Side-chain swaps in a minibinder for an SbtR-like C-terminal domain

The site on this target, a Streptomyces transcriptional regulator protein with an SbtR-like C-terminal domain, posed a mixed chemical problem. Its helices presented leucine, valine and alanine close to arginine, glutamate and aspartate, so a binder had to cover nonpolar surface while accommodating charges of both signs.

Target sequence: MSDADPGEAFHRYVLELFDALARDRLLTERLADAASPAAASVLETLADAMESARAAGELREDATQQDLRVLLCGVALQLGRFGERDPATWRRYGEMVLAAFRR

Starting binder, 92 residues: DLLERLEEIRREYFEKVEEMFEEIREEGGDEEDEEVQELEEKFNELKDDQLILFVAAISGEPDEEVEEFIDELAEEMEELAEEVEEELEELE

The predicted pose of the binder on its target:
Amino acid sequence: MSDADPGEAFHRYVLELFDALARDRLLTERLADAASPAAASVLETLADAMESARAAGELREDATQQDLRVLLCGVALQLGRFGERDPATWRRYGEMVLAAFRR
Amino acid sequence: DLLERLEEIRREYFEKVEEMFEEIREEGGDEEDEEVQELEEKFNELKDDQLILFVAAISGEPDEEVEEFIDELAEEMEELAEEVEEELEELE
């Protein structure tokens, strides 16, 4: 039995990830490491959730996995460089990433 | 809650091990020590495991399987913490 709303699930995954990144510098560093197999696996899991939401008509039809990678990793990398630790700021940017995928 | 368990492991083990490595680097300075390098590589592997388990926990994978891997993570981190503490004590 899958989640009742794939779009809601995708949104929750992204926001929960950003909340965790705000609290844990070590997680942010591992996610930002382009050579990390763990980072690739995490992005694949999120991309699968994105594809389910798109197939259900909950996201823009032209969204791609590369869009997700560029927006999500780009935002996380830059916030990490700034030393940003405010959870509200991380959540705000997580919501902006999600808005980019909205129909 | 699996996310609470992961947060406890992060605070109890991951933060403490990182602090110990910082002390080792400050006191030793020079790192041609093969044992310390192997411990750092293990730490990086466990940090990767933490990230994977975090995403598995939020994605709704079966709780029993994820809980088992989280228990393994805690055991491996406890062993690593003991080994790193021994290296730090040798530097005194």
């Amino acid at each position: 039995m899958s989640d009742a709303d794939p779009g809601e699930a995708f949104h929750r995954y992204v926001l929960e990830l950003f909340d965790a990144l705000a609290r844990d510098r070590l997680l942010t560093e591992r996610l930002a490491d382009a050579a990390s197999p763990a980072a690739a696996s995490v992005l694949e899991t999120l991309a699968d959730a994105m594809e389910s939401a798109r197939a259900a008509g909950e996201l823009r039809e032209d969204a791609t996995q590369q869009d997700l990678r560029v927006l999500l990793c780009g935002v996380a990398l830059q916030l990490g460089r700034f030393g940003e630790r405010d959870p509200a700021t991380w959540r705000r940017y997580g919501e902006m990433v999600l808005a980019a995928f909205r129909r | 809650d699996l996310l609470e368990r992961l947060e406890e492991i992060r605070r109890e083990y991951f933060e403490k091990v990182e602090e110990m490595f910082e002390e080792i680097r400050e006191e030793g300075g020079d790192e041609e020590d093969e044992e310390v390098q192997e411990l750092e590589e293990k730490f990086n592997e466990l940090k990767d495991d933490q990230l994977i388990l975090f995403v598995a926990a939020i994605s709704g994978e079966p709780d029993e399987e994820v809980e088992e891997f989280i228990d393994e993570l805690a055991e491996e981190m406890e062993e690593l913490a003991e080994e790193v503490e021994e290296e730090l004590e040798e530097l005194e």

The binder met the site mainly through its second helix, with the first helix alongside. A script chose the swaps, all in the binder, and each candidate was made from and compared with the baseline, the best design up to that point. All structures and effects here came from computational prediction rather than measurement, and real binding may differ.

The first candidate combined Leu3Phe, Glu18Arg, Glu22Trp and Leu51Met. Binder Leu51 had nestled among target Leu27, Arg30, Leu31, Ala38 and Val42, while the other three only grazed the target: Leu3 at Glu16, Glu18 at Arg25 and Leu26, and Glu22 at Arg25. Predicted affinity decreased, and the model could not place the binder reliably. Disturbing the well-enclosed leucine may have mattered, as may putting a positive charge near target Arg25, but no swap could be singled out.

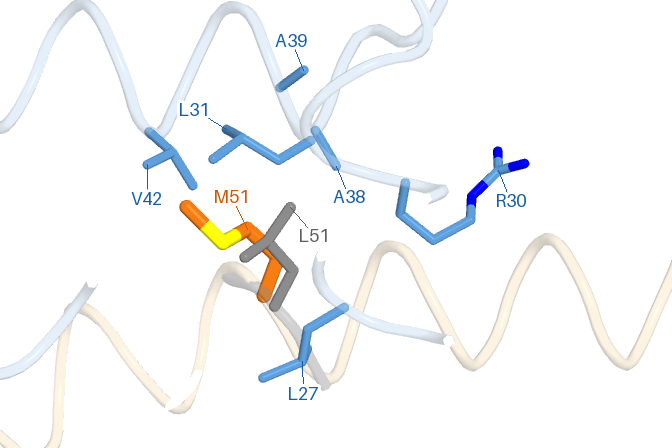
Leu51Met laid onto the baseline pose near target Leu27, Arg30, Leu31 and Val42, with the old side chain gray, the new one orange and target residues blue. The close-ups each come from a single predicted structure, whose polar contacts are dashed; the text counts only contacts that most of the models share.

Leu51Phe then changed that same enclosed leucine on its own. The calculation disfavored it and gave no dependable binding arrangement. Phenylalanine is also hydrophobic, so the likely difficulty was shape: a broad, rigid ring may not fit a hollow that suits a branched aliphatic chain.

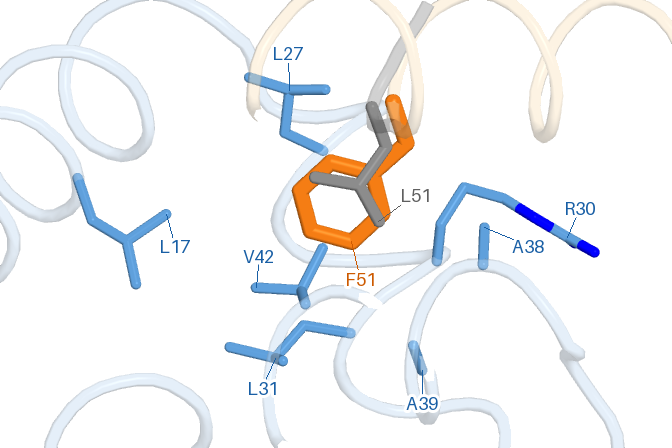
Leu51Phe among target Leu27, Arg30, Leu31, Ala38 and Val42.

Arg10Gly removed a first-helix side chain that had rested against target Asp24. By the model, this candidate was less likely to bind, and its position on the target was uncertain. Glycine gave up a positive charge near an acid and also tends to destabilize helices, so either effect could have been responsible.

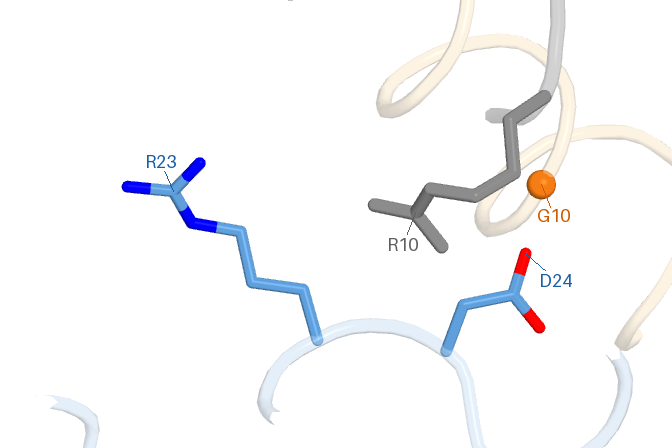
Arg10Gly near target Arg23 and Asp24.

Asp48Glu lengthened a binder residue that had formed a salt bridge with target Arg30 and lain against Ala38. The modelled interaction got weaker, with no trustworthy pose. Since the charge was unchanged, reach probably mattered, with the extra methylene making the carboxylate harder to seat beside the arginine.

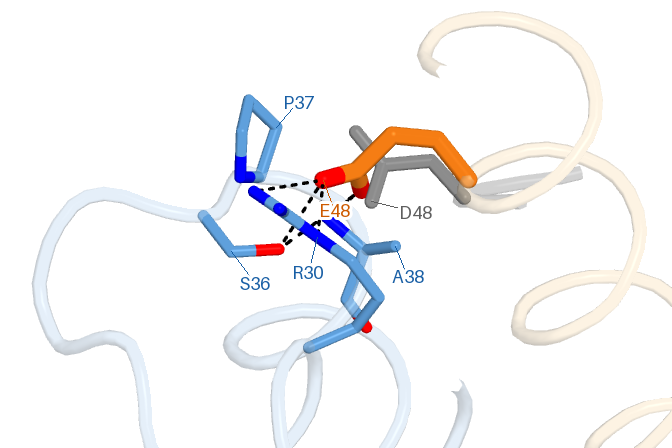
Asp48Glu beside target Arg30, Ser36 and Ala38.

Asp48Val, Ile52Leu, Phe54Trp and Ile58Tyr came together. Besides the bridge from Asp48, they involved Ile52 on target Ala38, Phe54 on target Glu16, Leu17 and Ala20, and Ile58, which touched target Tyr13 and Glu16 and made a backbone hydrogen bond to Arg12. The calculation disfavored the set and did not settle on a complex. The missing acid or the two larger rings could each have contributed.

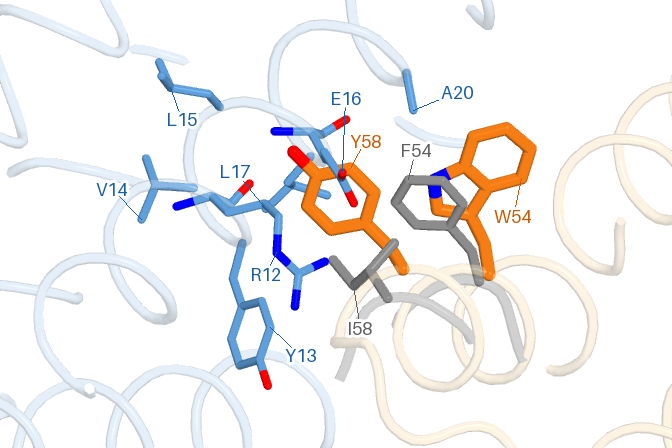
Phe54Trp and Ile58Tyr laid onto the baseline pose near target Tyr13, Glu16, Leu17 and Ala20.

Another candidate carried Leu3Ile, Gln50Arg, Ile52Asn and Ile58Val. Binder Gln50 had hydrogen-bonded to target Asp24 and leaned on Leu27, while Leu3, Ile52 and Ile58 had the contacts already described. Predicted affinity fell, and again no reliable pose emerged. A polar residue at 52 and a shorter one at 58 might have thinned the nonpolar face, though the group result gave no verdict on any one swap.

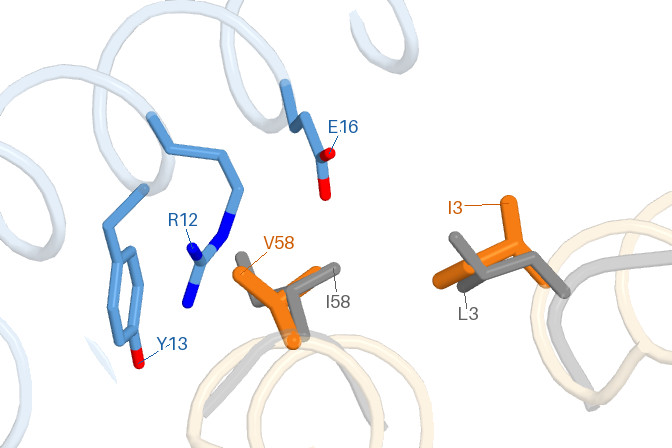
Ile58Val and Leu3Ile with target Arg12, Tyr13 and Glu16.

Ser59Val replaced a small polar residue that had touched target Tyr13 and hydrogen-bonded to it through the backbone. The modelled interaction got stronger, and this became the baseline. Val59 kept both contacts and also reached target Thr45. Nearby, binder Ile58 picked up target Leu17, while Phe54 traded Leu17 for Leu27. The compact nonpolar side chain probably filled space that serine had left open.

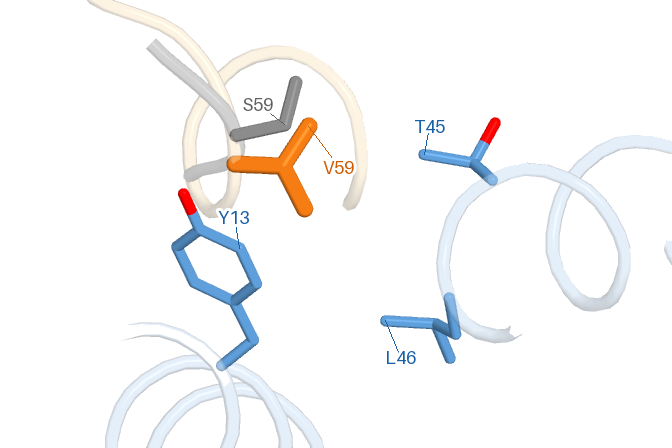
Ser59Val near target Tyr13, Thr45 and Leu46.

Phe14Trp enlarged a first-helix ring that had lain on target Leu26. This candidate was less likely to bind, by the model, and was dropped. Trp14 still met Leu26, and binder Phe54 regained target Leu17, so the contacts did not explain the decline.

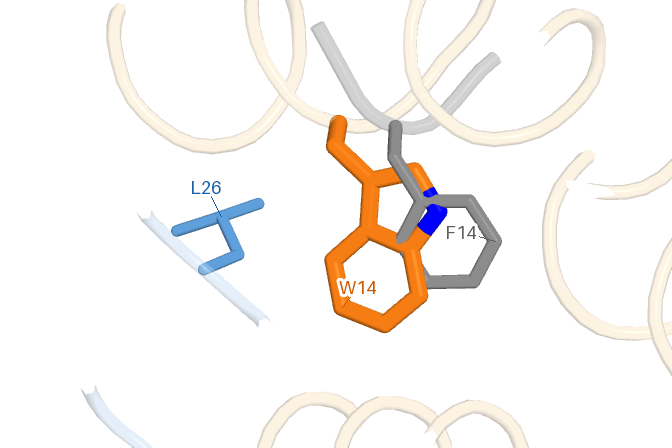
Phe14Trp beside target Leu26.

Gln50Arg was next tried alone, changing the glutamine that had hydrogen-bonded to target Asp24 and touched Leu27. Predicted affinity increased greatly, and the swap was carried forward. Arg50 formed a salt bridge with Asp24 while staying against Leu27, and binder Lys47 gained a bridge to target Glu29. Arginine probably suited the spot because its long stem could lie on the leucine while its charged tip met the acid. Its earlier appearance in a disfavored group showed how companion swaps can hide a useful one.

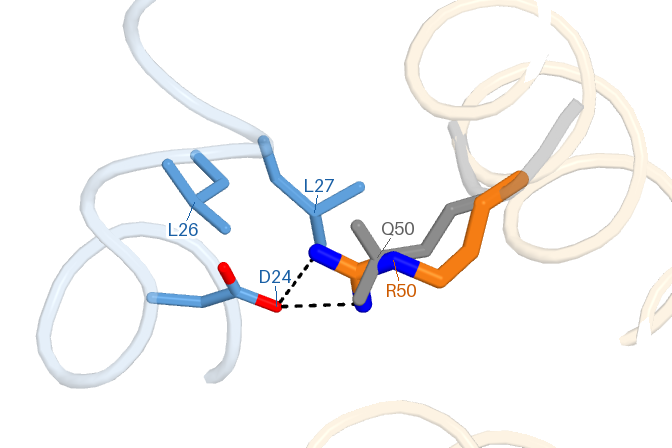
Gln50Arg with target Asp24, Leu26 and Leu27.

Glu7Ala, Glu18Asp, Asn44Tyr and Ile58Met followed as a set. In the baseline, Glu7 brushed target Arg23, Asn44 brushed target Glu29 and Arg30, Glu18 bridged to target Arg25 and touched Leu26, and Ile58 covered target Tyr13, Glu16 and Leu17. The calculation favored the set, and all four entered the baseline. Asp18 and Met58 kept their predecessors' partners, Ala7 had no consistent contact, and Tyr44 only skimmed Arg30. Binder Phe14 eased away from target Leu26. These contacts offered no clear reason for the gain, and no single swap could be credited.

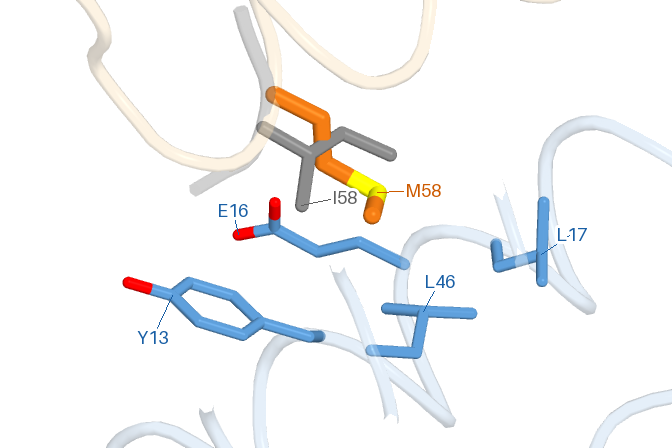
Ile58Met against target Tyr13, Glu16, Leu17 and Leu46.

Phe14His, Leu51Tyr, Ile52Lys and Phe54His were then combined. Phe14 now made only slight contact with target Leu26, Leu51 occupied its hollow, Ile52 sat on target Ala38, and Phe54 lay on target Ala20 and Leu27. The modelled interaction got much weaker, and the binder had no credible placement. Every swap added polarity to a nonpolar position, which would plausibly make this face costlier to bury.

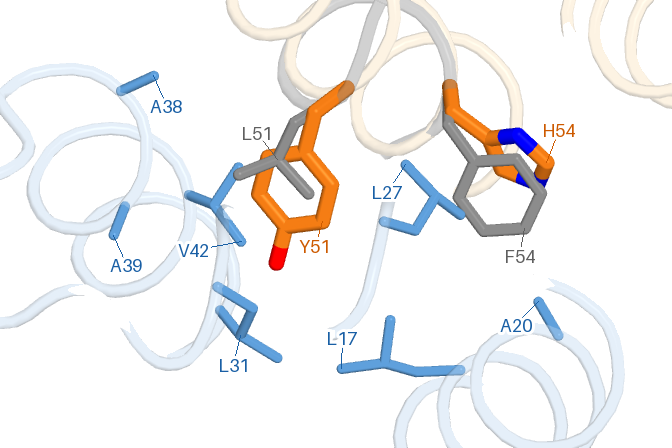
Leu51Tyr and Phe54His laid onto the baseline pose among target Ala20, Leu27, Leu31 and Val42.

Phe14Asn changed only the ring that skimmed target Leu26. Predicted affinity dropped sharply, leaving no reliable pose. So slight a contact could hardly account for this. Phe14 may instead have supported the binder's own helix packing, a role for which asparagine would be too small and polar, and the earlier tryptophan perhaps too large.

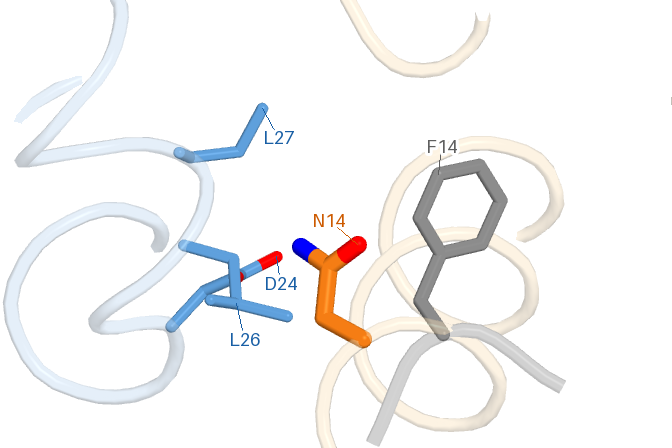
Phe14Asn laid onto the baseline pose near target Asp24, Leu26 and Leu27.

Arg50Phe put a ring in place of the arginine that had bridged to target Asp24 and rested on Leu27. By the model, the binder became far less likely to bind. Phe50 lay against target Leu26 and Leu27, but the salt bridge was gone. Together with the glutamine result, this suggested that pairing with Asp24 was worth more than added nonpolar contact.

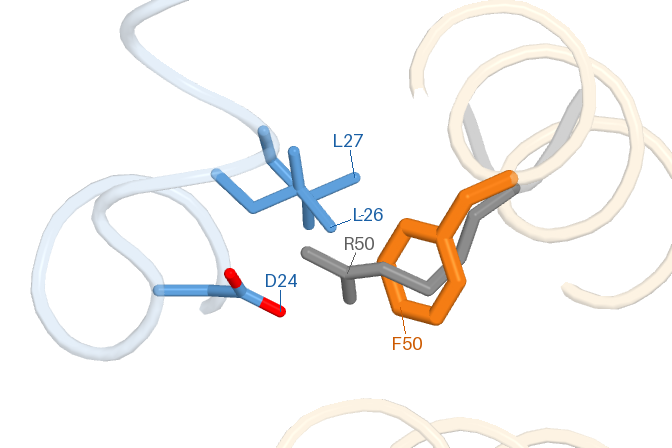
Arg50Phe beside target Asp24, Leu26 and Leu27.

Lys47Thr shortened a residue that had bridged to target Glu29 and touched Arg30. Predicted affinity was essentially unchanged, so the baseline kept lysine. Thr47 lost the bridge and lay on target Leu26 and Arg30. Binder Phe43 gained target Leu26, Phe54 moved from target Leu27 to Leu17, and Leu51 lost target Ala38. Either the bridge contributed little or the repacking made up for it.

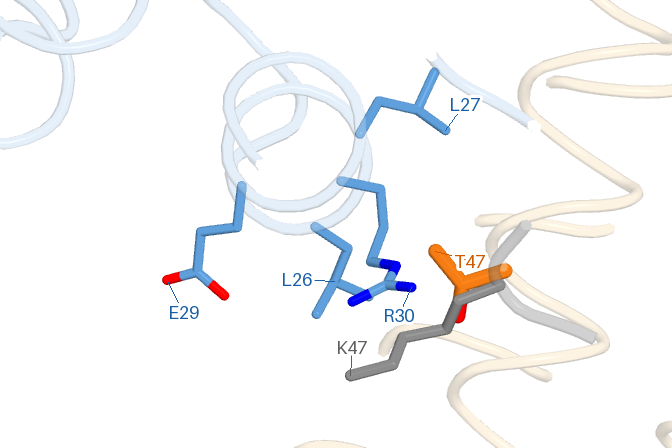
Lys47Thr near target Leu26, Leu27, Glu29 and Arg30.

Val55Met lengthened a side chain that had rested on target Val42 and Thr45. The calculation showed no real preference, and valine stayed. Met55 additionally reached target Leu46, but binder Val59 lost its backbone hydrogen bond to target Tyr13, so the gain and loss may have cancelled.

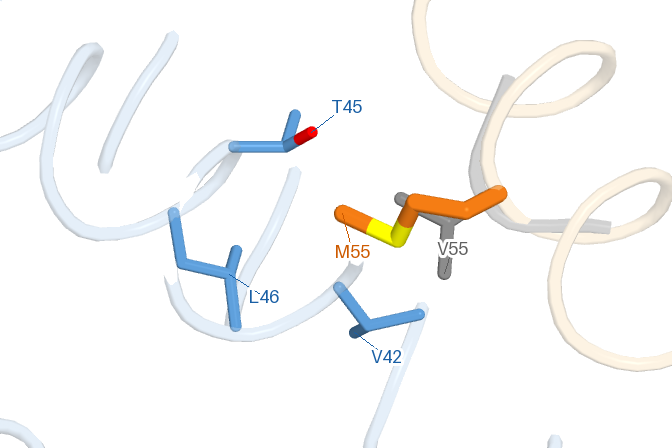
Val55Met with target Val42, Thr45 and Leu46.

Phe14Leu, Glu15Ser, Arg50Lys and Val59Leu formed another candidate. Phe14 and Glu15 had just brushed target Leu26, Arg50 had paired with target Asp24, and Val59 had touched target Tyr13 and Thr45, with its backbone bond to the tyrosine. The calculation strongly disfavored this set and could not position the binder with confidence. Losing the ring at 14, shortening the base at 50 or crowding 59 were all possible causes that could not be separated.

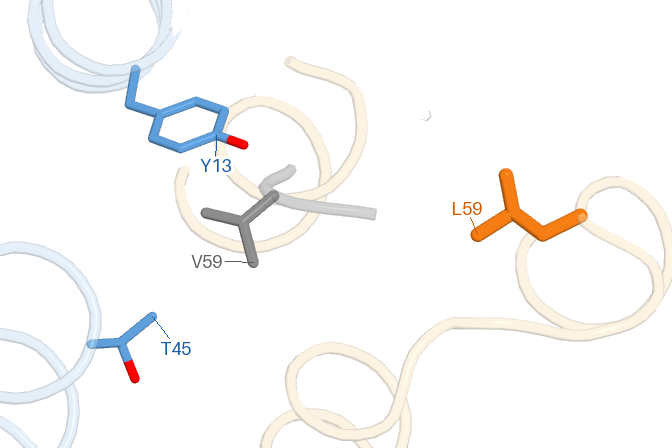
Val59Leu laid onto the baseline pose near target Tyr13 and Thr45.

The best design overall carried Glu7Ala, Glu18Asp, Asn44Tyr, Gln50Arg, Ile58Met and Ser59Val. Its predicted affinity was far higher than that of the starting binder, and its interface was modelled with confidence.

Final sequence: DLLERLAEIRREYFEKVDEMFEEIREEGGDEEDEEVQELEEKFYELKDDRLILFVAAMVGEPDEEVEEFIDELAEEMEELAEEVEEELEELE

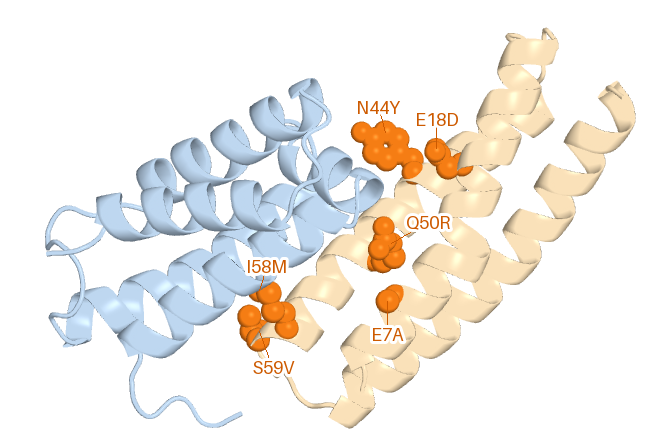
The whole final complex, with the target pale blue, the binder pale orange and side chains that differ from the start as orange spheres.

The predictions favored a closely fitted nonpolar strip on the binder's second helix. Leu51 occupied the hollow around target Leu27, Leu31 and Val42, flanked by Ile52 on target Ala38 and Phe54 on target Ala20 and Leu27. Position 55 accepted valine or methionine over target Val42 and Thr45. Met58 covered target Tyr13, Glu16 and Leu17, and compact valine was preferred to serine at 59, between target Tyr13 and Thr45.

Around that strip, the predictions favored matched charges. The clearest was Arg50 against target Asp24, which binder Arg10 also bridged in the final model. The short acid Asp48 paired with target Arg30 and hydrogen-bonded to Ser36. Binder Asp18 met target Arg25, while the bridge from Lys47 to target Glu29 appeared dispensable. Phenylalanine was the preferred residue among those tried at 14, despite its slight contact. The changes to avoid, by the model, were a ring at 50 or 51, a longer acid at 48, glycine at 10, asparagine or tryptophan at 14, and several polar substitutions at once across the nonpolar face.